Target, adenosylhomocysteinase from Saccharopolyspora shandongensis (possibly a single domain): MDHHDTVTVPDSGGVADEMAWIQRNSPLLDSYVRGLVGDGSFQGLRVAVALHIDPKTGFLATVLQDAGAEVVVGGSNPRTTRDDVVAHLRERGIETVGRRGEPVEDWRAGLLSIGDSEPDLVLDDDVELVVLMAEHQPEKLARVRSTPSNRTADTA

Starting design, a 65-residue minibinder: MEKTVKFGNNKVTVDTDGNVDLTLKDKDVEVYIYKSDKGLVIVIRTEKYAVIVMAYKGKISIYKL

Modelled complex:
Amino acid sequence: MDHHDTVTVPDSGGVADEMAWIQRNSPLLDSYVRGLVGDGSFQGLRVAVALHIDPKTGFLATVLQDAGAEVVVGGSNPRTTRDDVVAHLRERGIETVGRRGEPVEDWRAGLLSIGDSEPDLVLDDDVELVVLMAEHQPEKLARVRSTPSNRTADTA
Amino acid sequence: MEKTVKFGNNKVTVDTDGNVDLTLKDKDVEVYIYKSDKGLVIVIRTEKYAVIVMAYKGKISIYKL
Repeated sequence: MDHHDTVTVPDSGGVADEMAWIQRNSPLLDSYVRGLVGDGSFQGLRVAVALHIDPKTGFLATVLQDAGAEVVVGGSNPRTTRDDVVAHLRERGIETVGRRGEPVEDWRAGLLSIGDSEPDLVLDDDVELVVLMAEHQPEKLARVRSTPSNRTADTA
Repeated sequence: MEKTVKFGNNKVTVDTDGNVDLTLKDKDVEVYIYKSDKGLVIVIRTEKYAVIVMAYKGKISIYKL
């Protein structure tokens, strides 16, 4: 209930330990993301992350922040949200909206507030954020990019 | 159920199952697709206009900007 995207996460306490375990057990992803951090691809971009708020999402959000992004996080499903992950991300200065079990109206309002922030990029596993943006903020959805920056397009 | 949208020299047909047929003839058309097992949203834009096509929960919605 309170954890679980990986059933083998050690009971060593704290969200930071879970995220460290995920990092250690995702070396190809970690290496790829560190390459993106090194080339500054996310610098100055606002990235909306609408996924299940769990330690894997927490790890992703911190990697994007380290890569220079302004990250905003919302839950794709309020029934899966881990409040300890929400608190951890907020302590890191990552804007995070939602709480476990929140009413549907609060959940939708939280996602709409993310859309109002005018994200440059969107990660949205259930299409819930994008659907709400299409219905209520279509001009802001129309401005979202598919990738941060094309390195080939920037070369002289 | 399906809907077809024509805009500029382009055409999009989408159905409630998320099947898509795109004919894009205008210059410099950008297409963005968001897909999951719950739905499909397509954003199609040029410098002059944008169209959003959505298939979600058995409905097809279209926004012309």

The binder lays its strands against a site running from target Asp125 to Thr147. A helix offers nonpolar Val130, Val131, Ala134, Pro138 and Leu141 among several glutamates. Acidic Asp126 lies in the loop before it, and Val144, Arg145 and Ser146 in the loop after it. Every structure and outcome here comes from a prediction model, with no binding measured.

Each mutant edits the binder and is compared with the current lead, initially the starting design.

## Mutant 1

Problem: What happens when Lys35Ile and Arg45Asp are made on adjacent strands?

Solution: The modelled interaction gets weaker, and no reliable pose emerges. Binder Lys35 only grazes target Val127, but binder Arg45 hydrogen-bonds to the backbone of target Ala142 and Val144 and rests against Ala142 and Arg143. A short aspartate cannot donate those bonds, a plausible cause, although the edits are not separated.

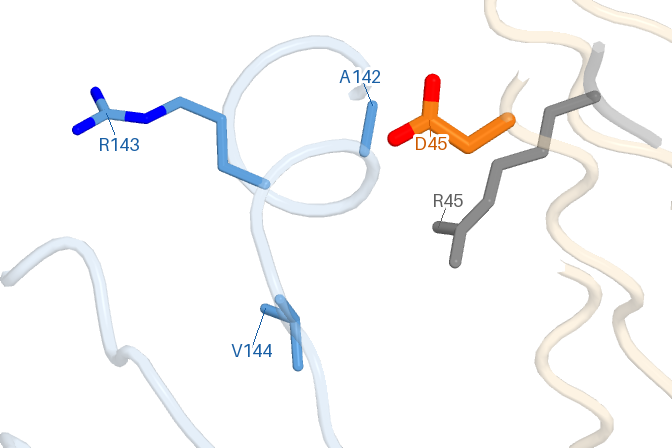
Arg45Asp near target Ala142, Arg143 and Val144, with the old side chain gray, the new one orange and the target's residues blue. Dashes in these pictures mark polar contacts in a single prediction; some don't hold up in repeat predictions, and the text doesn't count them.

## Mutant 2

Problem: How does the binder fare with Tyr56Asp and, at its C-terminus, Leu65Tyr?

Solution: This pair weakens the modelled interaction and leaves the pose uncertain. In the lead, Tyr56 hydrogen-bonds to target Glu128 and covers Val131, while the binder's Leu65 leans on target Pro138. Aspartate might be repelled by Glu128, or the new tyrosine might fit poorly.

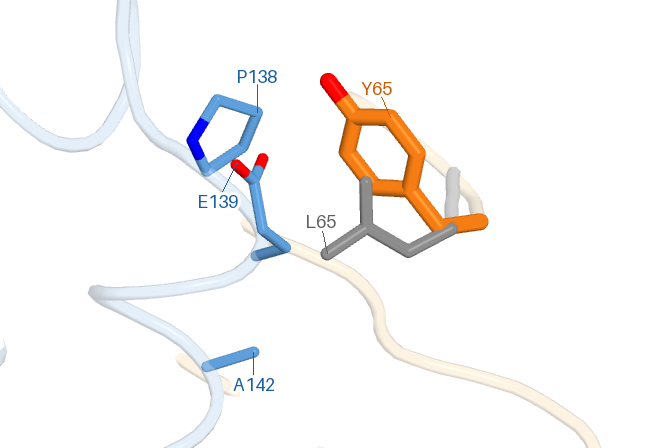
Leu65Tyr beside target Pro138, Glu139 and Ala142.

## Mutant 3

Problem: What follows from the strand edits Ser36Met and Tyr56Glu?

Solution: The modelled interaction is weaker, with no dependable placement. Binder Ser36 sits against target Asp126 and hydrogen-bonds to its backbone, using a hydroxyl that methionine lacks. Glutamate at 56 would also bring a like charge toward target Glu128. Either could be responsible.

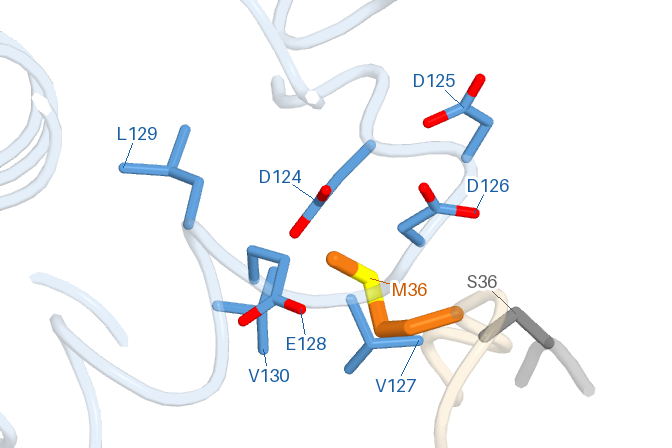
Ser36Met beside the target stretch from Asp124 to Val130.

## Mutant 4

Problem: Tyr34Met and Arg45Val put nonpolar side chains on two strands. What is the effect?

Solution: A weaker modelled interaction results, and the binder cannot be placed with confidence. Methionine replaces the flat ring resting on target Val130, and valine cannot make arginine's bonds to the target backbone. Both losses may count.

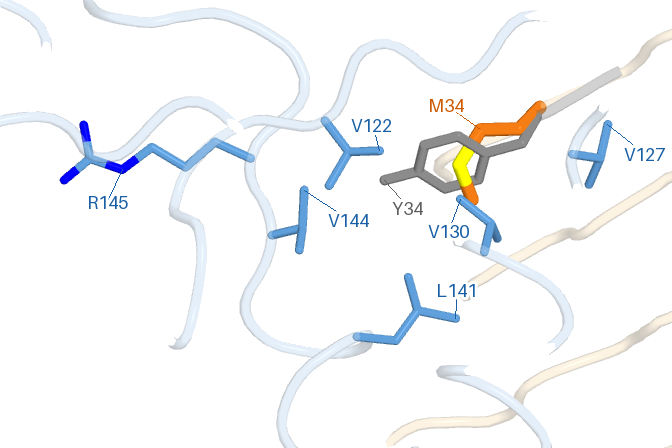
Tyr34Met near target Val127, Val130 and Leu141.

## Mutant 5

Problem: What does Tyr56Val do by itself?

Solution: It weakens the modelled interaction, leaving no trustworthy pose. Valine has no hydroxyl for target Glu128 and much less reach toward Val131. As a single edit, it shows that binder position 56 matters, and suggests that being nonpolar is not enough there.

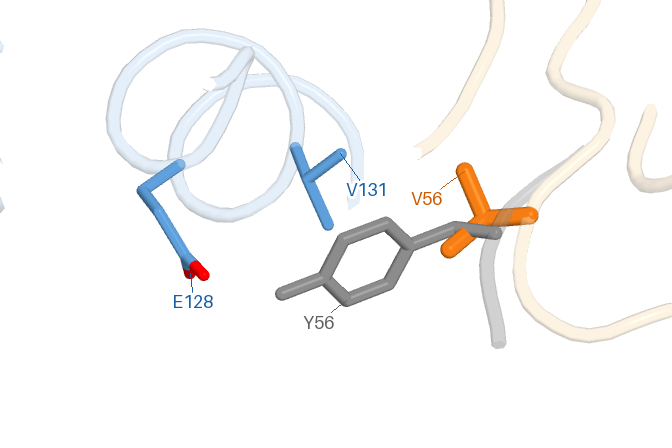
Tyr56Val with target Glu128 and Val131.

## Mutant 6

Problem: How do Ser36Asn and Tyr56Gly compare with the current lead?

Solution: The modelled interaction gets weaker, and the pose is unresolved. Glycine removes the whole side chain that meets target Glu128 and Val131, which could suffice. Whether asparagine can replace serine at the backbone of target Asp126 remains open.

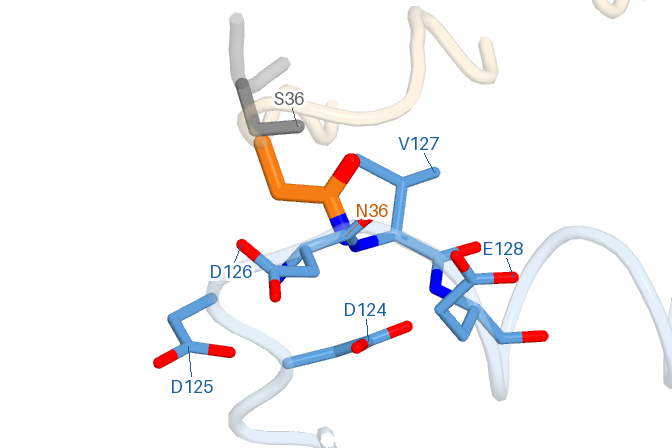
Ser36Asn near target Asp125, Asp126 and Val127.

## Mutant 7

Problem: What comes of combining Tyr32Asn, on a binder strand, with Tyr56Arg?

Solution: The modelled interaction stays about level, so the lead is unchanged. Binder Tyr32 lies against target Arg145 and Ser146; asparagine keeps the Ser146 contact and adds a hydrogen bond to the Val144 backbone. Binder Arg56 still covers target Val131 but loses the bond to Glu128. Elsewhere, binder Lys38 stops packing against target Asp126, and binder Arg45 gives up its bond to target Val144.

Arginine's length and positive charge may suit this acidic neighborhood, though Tyr32Asn could be masking a cost.

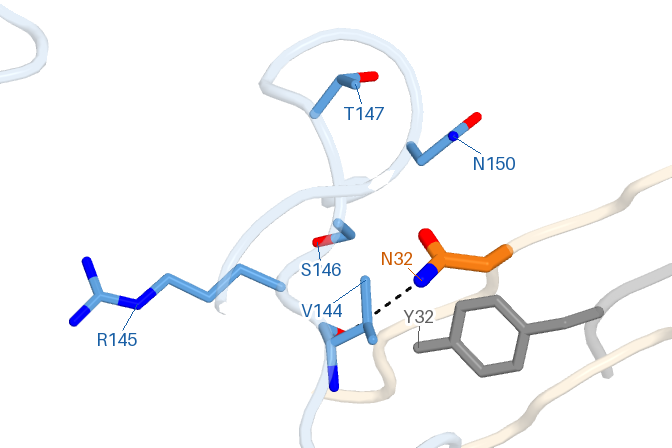
Tyr32Asn with target Val144, Arg145 and Ser146.

## Mutant 8

Problem: Tyr34Ser shrinks one strand residue and Ala50Tyr enlarges another. What is the result?

Solution: Together they make the modelled interaction weaker, with no convincing pose. Serine probably leaves target Val130 less covered. Binder Ala50 just brushes target Ala142, where a ring might crowd the interface. The two effects cannot be told apart.

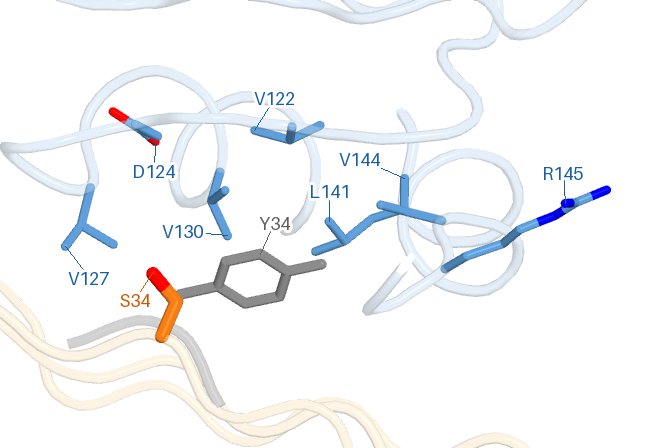
Tyr34Ser near target Val127, Val130 and Leu141.

## Mutant 9

Problem: How does the loop edit Asp37Ile affect the design?

Solution: The modelled interaction hardly changes, and the edit is not kept. Binder Asp37 sits near the like charge of target Asp126. Isoleucine removes that pairing but makes no lasting contact. Perhaps water screens the repulsion, leaving little to gain.

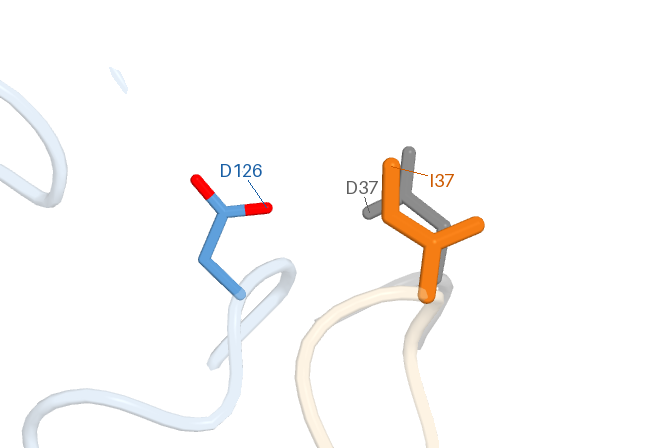
Asp37Ile beside target Asp126.

## Mutant 10

Problem: What do Val43Lys and Tyr56Ser, on neighboring strands, do?

Solution: They weaken the modelled interaction, and no pose is credible. Binder Val43 nestles against target Leu141, a nonpolar spot likely to disfavor lysine's charge. Serine keeps a hydroxyl at 56 but probably cannot reach target Glu128 or Val131. Neither edit can be singled out.

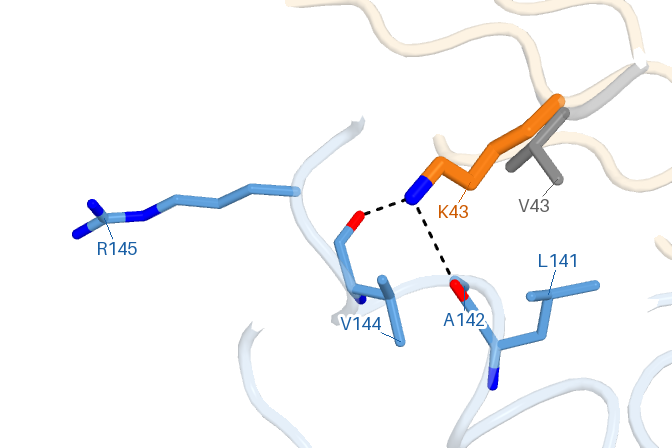
Val43Lys with target Leu141, Ala142, Val144 and Arg145.

## Mutant 11

Problem: What happens when Tyr32Asn accompanies the strand edit Met54Leu?

Solution: The modelled interaction gets stronger, and this mutant becomes the current lead. Binder Asn32 again bonds to the backbone of target Val144 and touches Ser146. Leucine at 54 keeps methionine's contact with target Val131 but drops Glu135, and binder Arg45 no longer rests on target Arg143.

The new hydrogen bond may help, as may a less flexible side chain against Val131. Neither edit is tested alone, so the credit belongs to the pair.

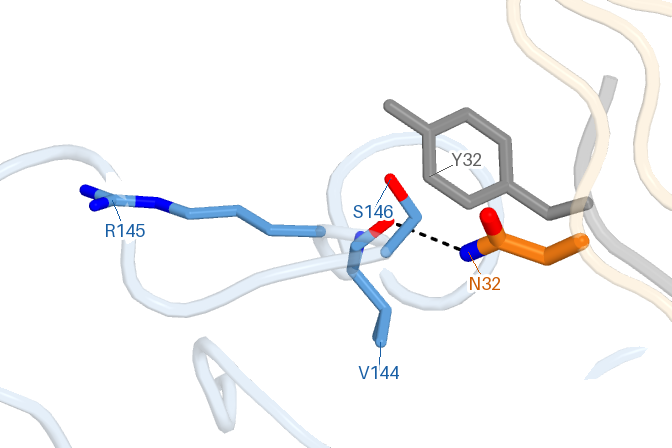
Tyr32Asn alongside target Val144, Arg145 and Ser146.

## Mutant 12

Problem: What is the effect of Leu65Pro at the binder's last residue?

Solution: Proline strengthens the modelled interaction and is carried forward. Leucine touches only target Pro138, whereas proline touches Glu139 too. Its compact, rigid ring may sit more snugly on the helix, and at the chain's end it is unlikely to disrupt a strand.

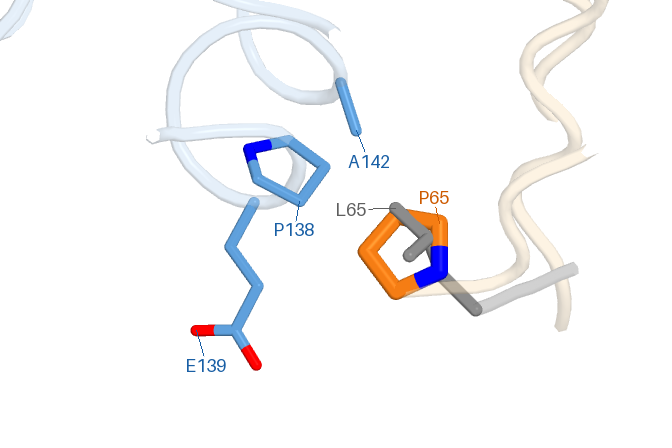
Leu65Pro with target Pro138, Glu139 and Ala142.

## Mutant 13

Problem: How does the design respond to Tyr63Lys in its last strand?

Solution: The modelled interaction becomes much weaker. Binder Tyr63 lies over target Ala134; lysine finds no steady partner, and the binder adopts a different pose. A broad ring over the small alanine appears to help fix the binder's position, which a flexible, charged chain fails to do.

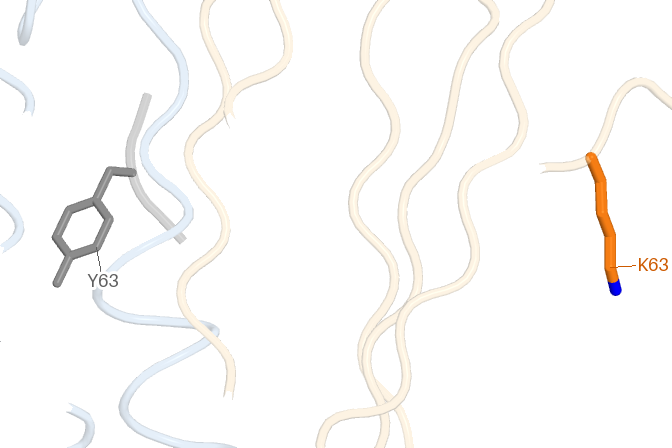
Tyr63Lys, with no target residue close enough to draw.

## Mutant 14

Problem: Ile52Val removes one carbon from a strand side chain. What follows?

Solution: The modelled interaction gets weaker. Isoleucine meets target Pro138 and Leu141; valine keeps Pro138, loses Leu141 and picks up Ala134 and Ala142. Binder Val41, Val43 and Tyr63 gain contacts with target Ala134, Ala142 and Glu139, respectively. However, Tyr63 leaves Ala134, and target Asp126 loses both its hydrogen bond from binder Ser36 and its salt bridge with binder Lys38.

The smaller side chain seems to let the interface shift, and the new contacts do not compensate.

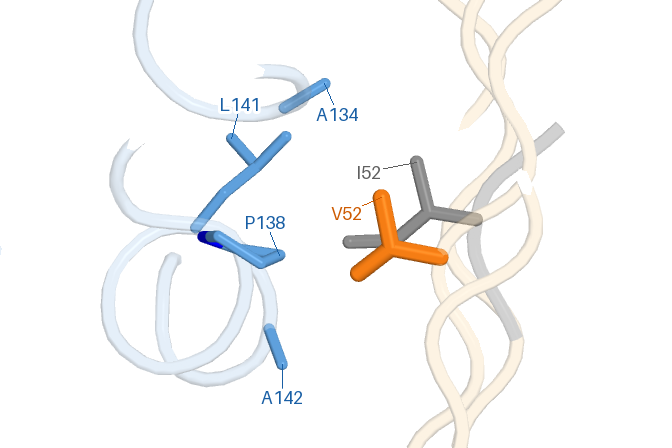
Ile52Val among target Ala134, Pro138, Leu141 and Ala142.

## Mutant 15

Problem: What does Asp28Asn do in a binder loop?

Solution: The modelled interaction is essentially unchanged, and the lead stands. Neither side chain has a lasting target contact, consistent with this charge mattering little by itself.

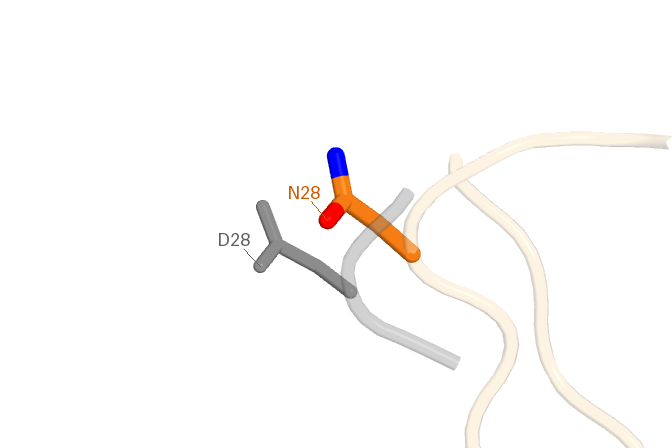
Asp28Asn, with no target residue near enough to be shown.

## Mutant 16

Problem: What if the strand edit Thr23Asp is made together with Asp28Asn?

Solution: A stronger modelled interaction results, and both edits join the lead. Neither position steadily touches the target, yet binder Glu30 now rests on target Arg145, and binder Arg45 gains packing against target Ala142 and Arg143.

Since Asp28Asn alone makes little difference, Thr23Asp seems to contribute, alone or through the pairing. The effect is presumably indirect, and the contacts do not reveal how it arises.

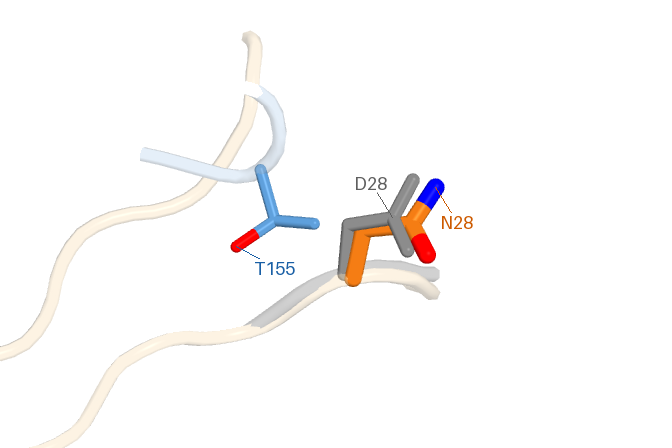
Asp28Asn with target Thr155.

## Mutant 17

Problem: How do the strand edits Ile44Pro and Tyr63Lys play out?

Solution: The modelled interaction weakens sharply, and no reliable pose remains. The lead's Tyr63 covers target Ala134 and Glu135, and lysine there has already proved costly alone. Binder Ile44 has no steady target contact, but proline could distort the strand carrying Val43 and Arg45. Its share is unknown.

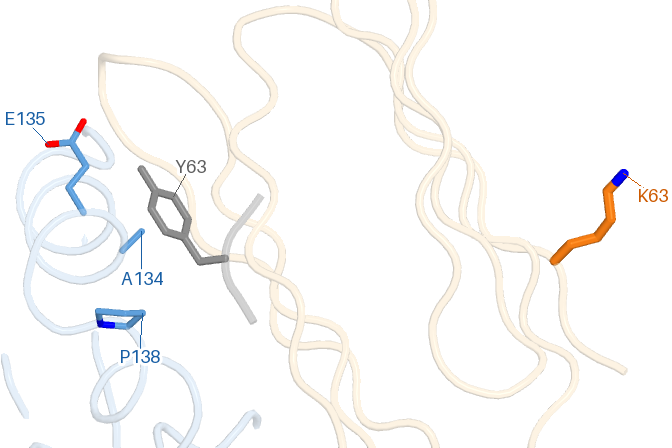
Tyr63Lys near target Ala134, Glu135 and Pro138.

## What this target wants

The best design is mutant 16, carrying Thr23Asp, Asp28Asn, Tyr32Asn, Met54Leu and Leu65Pro. Its modelled interaction is far stronger than the starting design's, and its interface is predicted with confidence.

Final design: MEKTVKFGNNKVTVDTDGNVDLDLKDKNVEVNIYKSDKGLVIVIRTEKYAVIVLAYKGKISIYKP

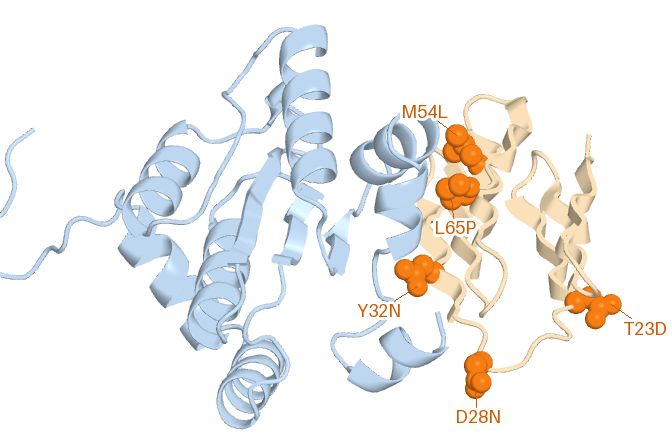
The whole final complex, with the target pale blue, the binder pale orange and the side chains that differ from the start as orange spheres.

Along the target helix, the predictions favor well-fitted nonpolar and aromatic side chains. Single edits support binder Ile52 against target Pro138 and Leu141, Tyr63 over target Ala134, Pro65 against target Pro138 and Glu139, and Tyr56 between target Glu128 and Val131. With less direct evidence, binder Tyr34 and Val41 cover target Val130, binder Val43 meets target Leu141, and binder Leu54 meets target Val131.

At the edges, the predictions favor polar partners. Binder Ser36 bonds to the backbone of target Asp126, and binder Lys38 forms salt bridges with target Asp126 and Glu128. At the other end, binder Glu30, Asn32 and Arg45 hydrogen-bond to the target backbone from Ala142 to Ser146.

The predictions argue against lysine at binder position 63 and valine at 52 or 56. On evidence from paired edits only, they also discourage other small or acidic residues at 56, a charge at 43, and giving up Tyr34, Ser36 or Arg45.